User: The target is an ATP-binding protein from Pseudomonas aeruginosa: ELLTSFRLSLDEPSLEAALGNAVAEFGERGEVTIELDNRLQHVPLSPNEEIHVLQIVREALSNVVRHSQAQRAWVRLSSQANGQVSIAVEDDGVGFDPQQNRSGHYGLTIMQERGQTLGSQLRFEARAPHGTRVLFSFVPTALQPSAAKEPTP

The starting binder is a nanobody, numbered sequentially along its chain: QVQLQESGGGLVQAGGSLRLSCAASGRTISSFVMGWYRQAPGKERELVATIGPSGYTIYADSVRGRFTIARDNAKNTVYLQMNSLNPEDTAVYYCNAVGKKGRPGTIEDYWGQGTQVTVSS

Predicted starting complex, target first:
Amino acid sequence: ELLTSFRLSLDEPSLEAALGNAVAEFGERGEVTIELDNRLQHVPLSPNEEIHVLQIVREALSNVVRHSQAQRAWVRLSSQANGQVSIAVEDDGVGFDPQQNRSGHYGLTIMQERGQTLGSQLRFEARAPHGTRVLFSFVPTALQPSAAKEPTP
Amino acid sequence: QVQLQESGGGLVQAGGSLRLSCAASGRTISSFVMGWYRQAPGKERELVATIGPSGYTIYADSVRGRFTIARDNAKNTVYLQMNSLNPEDTAVYYCNAVGKKGRPGTIEDYWGQGTQVTVSS
């Protein structure tokens, strides 16, 4: 598909490998302990979906390293009974304020645009007792039910 | 070094409104991420709303559209306007301030003692 012709492709053999590399990269850079909790089992994402997920996660981790003063962060992926995939990046730093500096504002815009491409809106939640959770969810094209059959004709 | 004192709680009928205040002392709060959290009996403390130094706000789904957080740095105070209250909003409401403290992984985190909000049906 031409949608990815001007964007980063996965260099790694899988999304899990790409996420693992990102976690290692940002953890070392920011002296933050980052855990990857990937519970996506039997959930095939398209190459385009993988690219968007990776880039959202990378931008969220960049915010952790550059702005949060977190000691720990978590990248969590899971699926739900309705086929919905959920991705969360959480940290235990200060709360999210993307308008406090230009790089945070730009990063927010990029993440929102990529979420819209996946058919989802990014949500930001405050984590108790402190920290931020960036959350988005979507139904992968491959897991959309036989909706063409279900909403027949 | 920051002391937070909540006020404005009380008993109110469903559908009513309350305005909570959180007065800070010891230091100015202009650089802090300020927040309101609540804890109902037998439940874990949960987010209600936060507001960053720039005024960026985050709300829990359960209160979005009904509650408004605001800060007044000149008065060193944060407010929570609570409208359209229902019995599920009954809880102790806590004010929170989180700030940066130098190097990565170092933050400061302050809590008030809480104020009770009770919504009767």

Where does it sit?

Advisor: Mainly on the target's loops around Gln69, Gly93 to Gln100 and His130, and on the strand from Arg123 to Ala126. All structures and outcomes here are computed, not measured.

User: How would S54Q with Y56W change engagement with the target?

Advisor: It greatly weakens predicted engagement. In CDR2, Ser54 hydrogen-bonds to the target's Asp97, and Tyr56 rests on its Phe96, Asp97 and Pro98. The variant has no reliable pose. Larger side chains may crowd this loop, but neither mutation can be singled out.

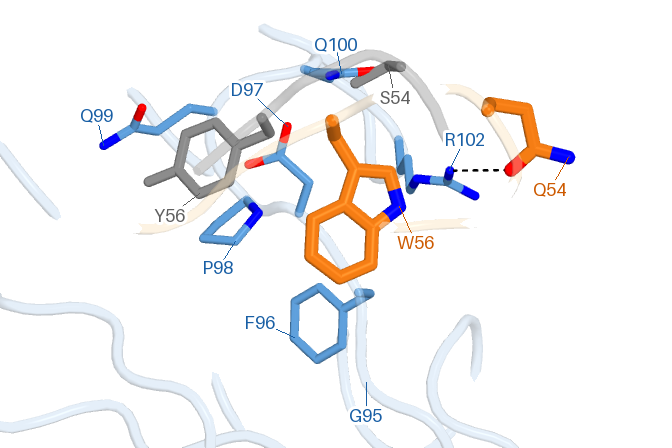
S54Q and Y56W near target Phe96 to Gln99, with old side chains gray, new ones orange and target residues blue. These views use one predicted model apiece and draw its polar contacts as dashes; the text follows the consensus of the predictions, so the two can differ.

User: Does I58D impair binding?

Advisor: Yes, severely, in the prediction. Ile58 in CDR2 lies against the target's Phe124 and Glu125, and with aspartate no convincing pose emerges. Losing hydrophobic contact while putting a negative charge near a glutamate is a likely cause.

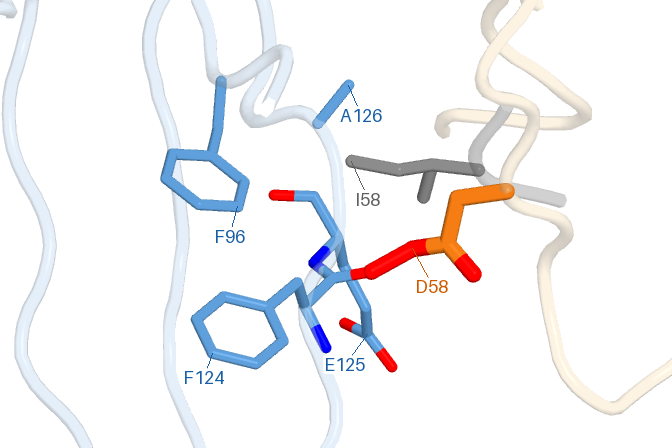
I58D beside target Phe124, Glu125 and Ala126.

User: Should I expect K100D with G102Y to leave binding intact?

Advisor: Expect a large change for the worse. In CDR3, Lys100 hydrogen-bonds to the backbone of target His67 and leans on its Gln69 and Val94, while Gly102 only grazes Gln69. The variant's placement is uncertain, so the charge reversal and added bulk both remain suspects.

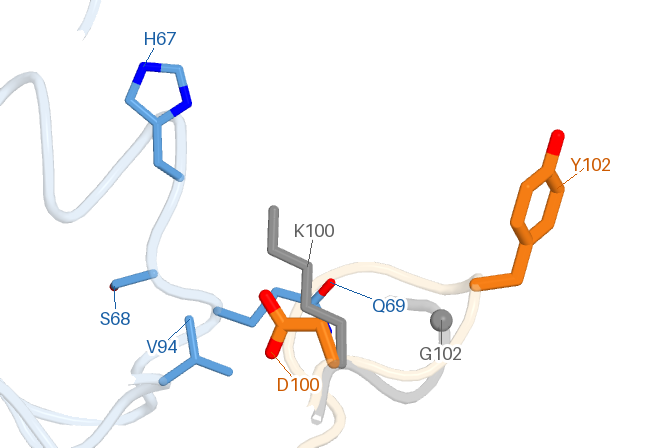
K100D and G102Y, overlaid on the earlier pose, near target His67, Gln69 and Val94.

User: Does the V33W variant retain less affinity than the baseline?

Advisor: No, it is predicted to hold much more, and it becomes the baseline. Val33 in CDR1 touches only the target's Gly95. Tryptophan spreads over Val94, Gly95, Asp97 and Gln100 and hydrogen-bonds to the Gly95 backbone. Glycine leaves the backbone exposed, which probably suits a broad ring carrying an NH donor.

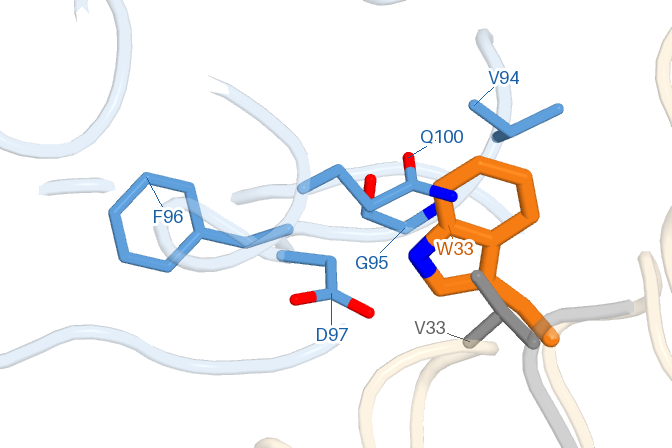
V33W beside target Val94 to Asp97 and Gln100.

User: Does G52S with T57A make this a better binder?

Advisor: Yes, by prediction, and both CDR2 mutations carry forward. Gly52 hardly reaches the target's Asp97, whereas serine packs against it and forms a hydrogen bond. Binder Trp33 now bonds to the backbone of target Phe96, though some nearby packing is lost. Position 57 makes no steady contact either way, so serine is the likelier contributor, but it is not tested alone.

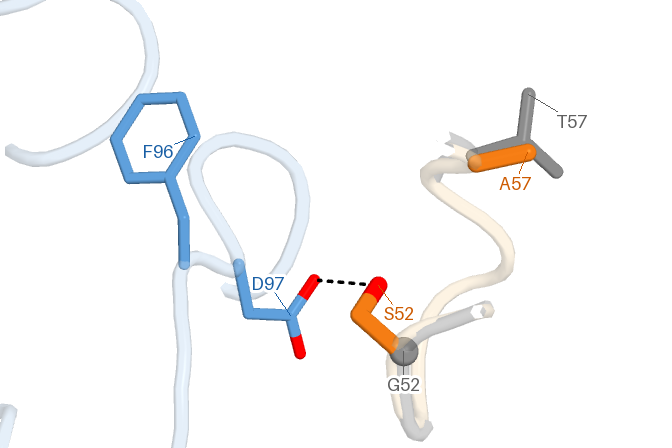
G52S and T57A with target Phe96 and Asp97.

User: How would W33V with I58L change engagement?

Advisor: Modelled engagement drops sharply. Valine gives up the tryptophan's packing and backbone hydrogen bond, merely brushing target Val94. Leu58 keeps the isoleucine's contacts with target Phe124, Glu125 and Ala126. Given the earlier gain from V33W, the reversal probably explains the loss, though leucine's own effect is unknown.

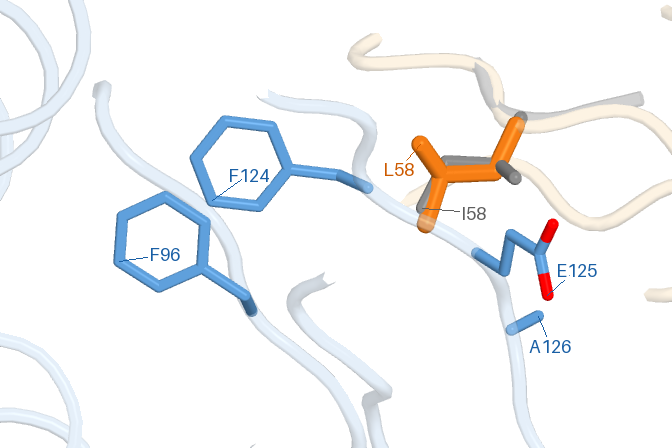
I58L beside target Phe124, Glu125 and Ala126.

User: Does K100N impair binding?

Advisor: Yes, predicted binding is badly impaired. Asparagine still touches the target's Gln69 and Val94 but loses the hydrogen bond to its His67 backbone. Binder Gly105 also loses its bonds to target Gln69 and Gln71. Lysine's reach and charged tip seem to anchor CDR3, which would fit the aspartate variant too.

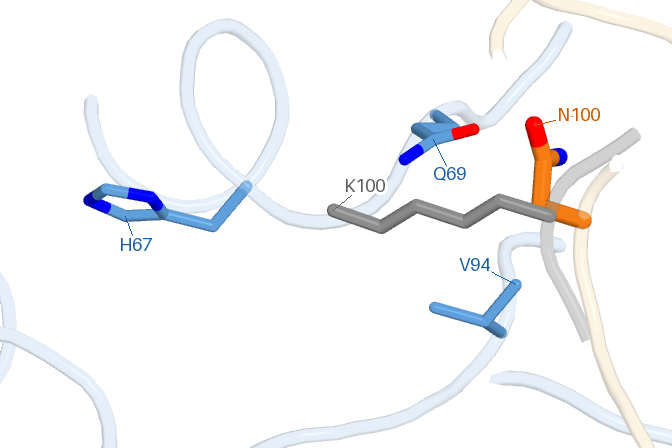
K100N near target His67, Gln69 and Val94.

User: Should I expect I107F to leave binding intact, or change it?

Advisor: Expect a change for the worse. Ile107 in CDR3 sits on the target's Val94 and His130, and phenylalanine adds Gln69 and Gly93. However, binder Val98 loses contact with target Val94, and binder Gly105 and Thr106 lose backbone bonds to target Gln71 and Gln69. The ring may gain its contacts by displacing its neighbors.

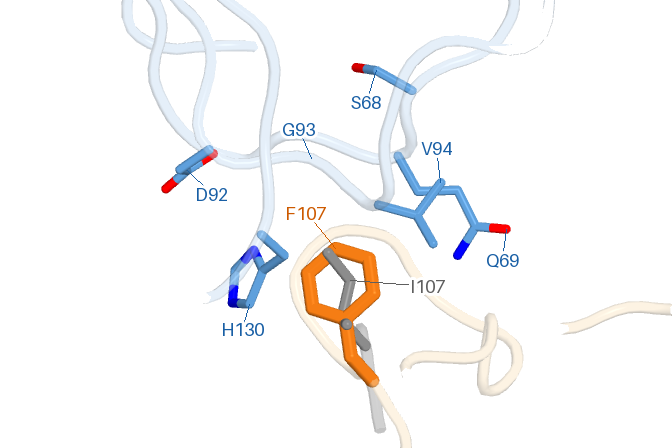
I107F among target Gln69, Gly93, Val94 and His130.

User: Does the variant with S52N and G105N retain less affinity than the baseline?

Advisor: Yes, far less is predicted. Asn52 hydrogen-bonds to target Asp97 and Gln99 but lacks serine's packing. Asn105 reaches the backbone of target Gly30 and Glu31, keeping a bond to Gln69 but not Gln71. The pose shifts, and binder Trp33 leaves target Gly95, Phe96 and Asp97 for Ala126 and His130. That displacement may outweigh the new bonds.

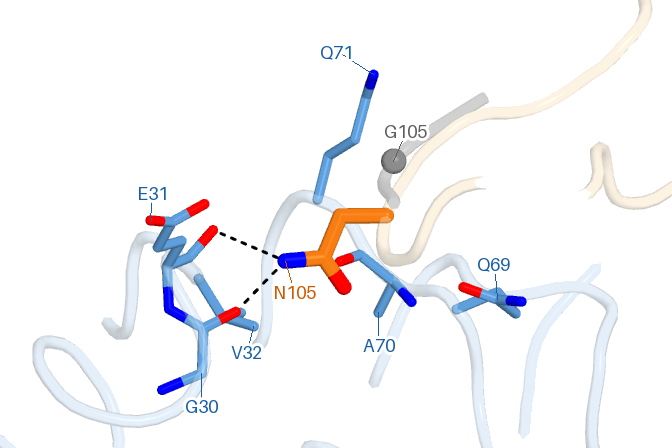
G105N near target Gly30, Glu31 and Gln69 to Gln71.

User: Does S52F with I58V make a better binder?

Advisor: No, a much worse one in the model, without a dependable pose. Phenylalanine cannot replace serine's hydrogen bond to target Asp97, and valine offers less surface to target Phe124 through Ala126. Either could matter.

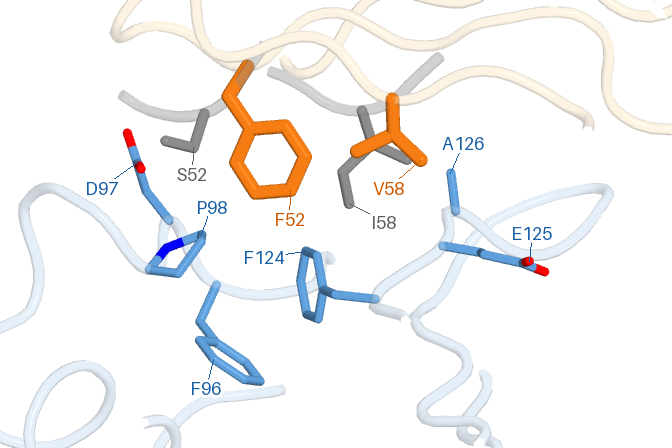
S52F and I58V near target Phe96, Asp97 and Phe124 to Ala126.

User: How would W33N with Y56I change engagement?

Advisor: It is predicted to weaken greatly, with no well-defined complex. Trp33 covers the target's Val94 to Asp97, and Tyr56 its Phe96, Pro98 and Gln99. Removing both rings probably strips too much packing from that loop, though their shares cannot be separated.

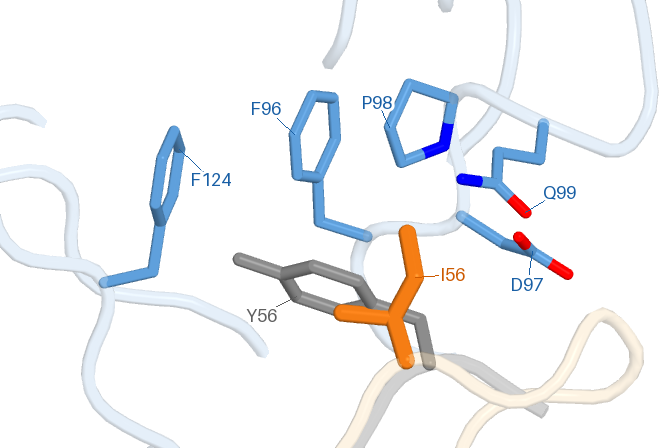
Y56I beside target Phe96 to Gln99.

User: Does G105N alone impair binding?

Advisor: No, it improves predicted binding and joins the baseline. Like glycine, Asn105 bonds through its backbone to target Gln69 and Gln71. It also packs on Ala70 and hydrogen-bonds to the Gly30 and Glu31 backbone, apparently outweighing a bond lost between binder Thr106 and target Gln69. This implicates S52N in the earlier pair, alone or through the combination.

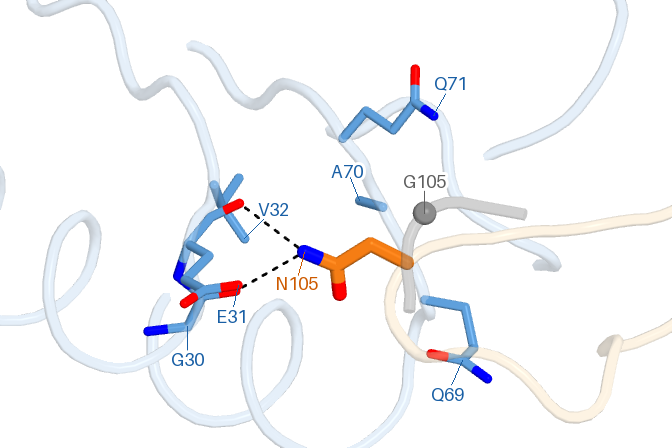
G105N with target Gly30, Glu31, Gln69, Ala70 and Gln71.

User: Should I expect I107S to leave binding intact?

Advisor: No, expect a steep decline. Serine scarcely reaches the target's Val94 and His130, where isoleucine packs. Binder Tyr37 also loses contact with target Pro129, and binder Arg103 its backbone bond to target Gln69. Together with the phenylalanine result, this suggests a spot for a medium-sized hydrophobic side chain.

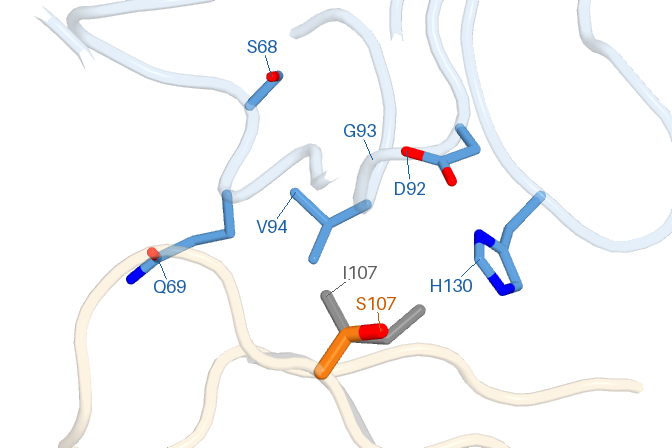
I107S near target Val94 and His130.

User: Does the T106S variant retain less affinity than the baseline?

Advisor: No, predicted affinity is about the same, and the baseline keeps threonine. Either CDR3 residue only skims the target's Gln69, so the methyl group probably matters little. Binder Arg103 and Asn105 lose some contacts, and why that costs nothing apparent is unclear.

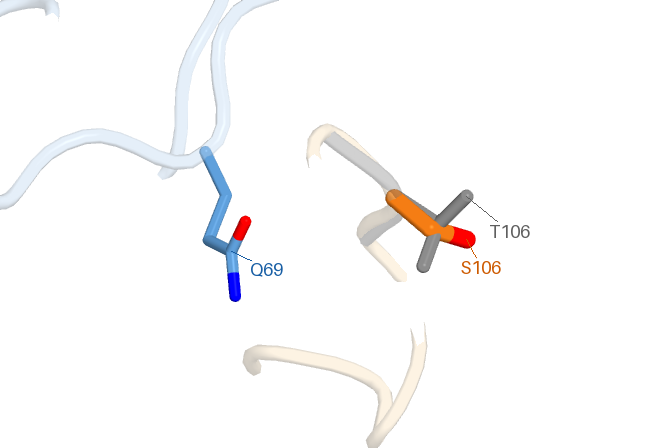
T106S beside target Gln69.

User: Does V98P with I107F make a better binder?

Advisor: No, the prediction is much worse and gives no trustworthy pose. Val98 and Ile107, both in CDR3, share the target's Val94 and His130. I107F alone costs less, so proline probably adds harm, perhaps by constraining the backbone and removing its NH.

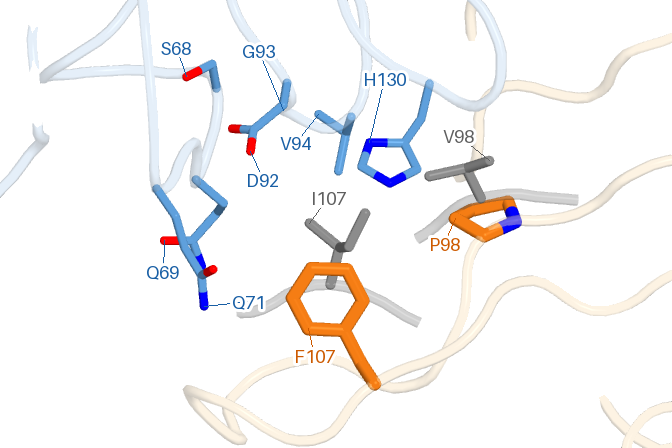
V98P and I107F, overlaid on the earlier pose, near target Gly93, Val94 and His130.

User: How would V98H change engagement?

Advisor: It weakens computed engagement substantially. Histidine keeps valine's contacts with target Val94 and His130 and adds a hydrogen bond to the Val94 backbone, while binder Ile107 gains contact with target Gly93. These contacts do not explain the loss. Possibly a larger, polar ring is costly to bury here.

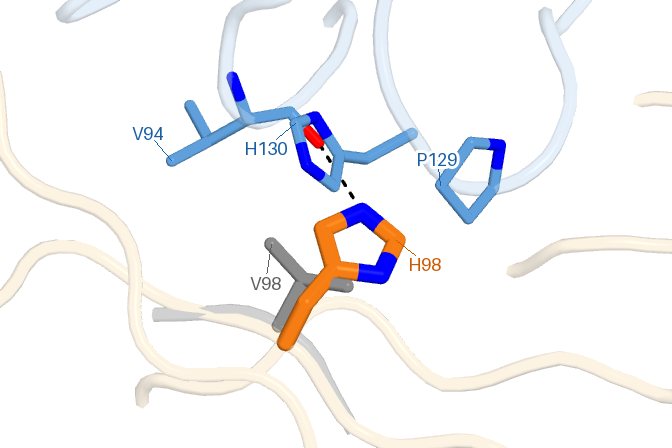
V98H near target Val94, Pro129 and His130.

User: Which design is best overall?

Advisor: The one carrying V33W, G52S, T57A and G105N, predicted to bind far better than the start, with a confidently modelled interface: QVQLQESGGGLVQAGGSLRLSCAASGRTISSFWMGWYRQAPGKERELVATISPSGYAIYADSVRGRFTIARDNAKNTVYLQMNSLNPEDTAVYYCNAVGKKGRPNTIEDYWGQGTQVTVSS

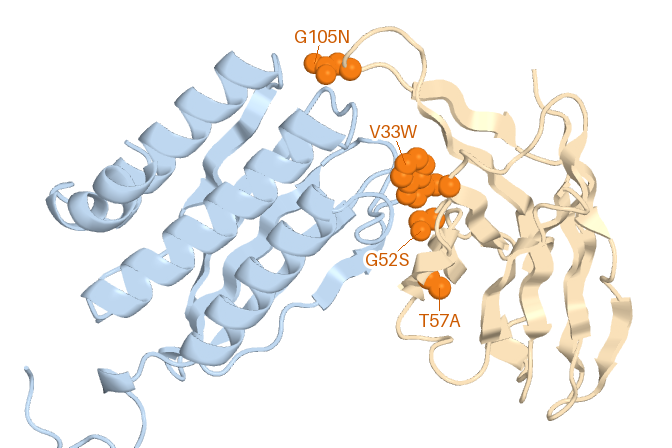
The final complex, with the target pale blue, the binder pale orange and side chains differing from the start as orange spheres.

User: What does this target want from a binder?

Advisor: The predictions favor a broad aromatic, Trp33, over the target's Val94 to Asp97, and small hydrogen-bond donors, Ser52 and Ser54, at its Asp97. Binder Tyr56 covers target Phe96 and Pro98, although positions 54 and 56 are only changed in pairs. Hydrophobic Ile58 suits the target's strand, where framework Asp61 also forms a salt bridge with target Arg123.

In CDR3, they favor aliphatic Val98 and Ile107 on target Val94 and His130, long Lys100 reaching the backbone of target His67, and Asn105 bonding to that of target Gly30 and Glu31. Position 106 tolerates serine or threonine.

They disfavor shrinking 33, aspartate at 58, shortening 100, histidine or proline at 98, a small polar residue or a bulky ring at 107, and probably anything larger than serine at 52. Added contacts appear most useful when the existing anchors stay in place.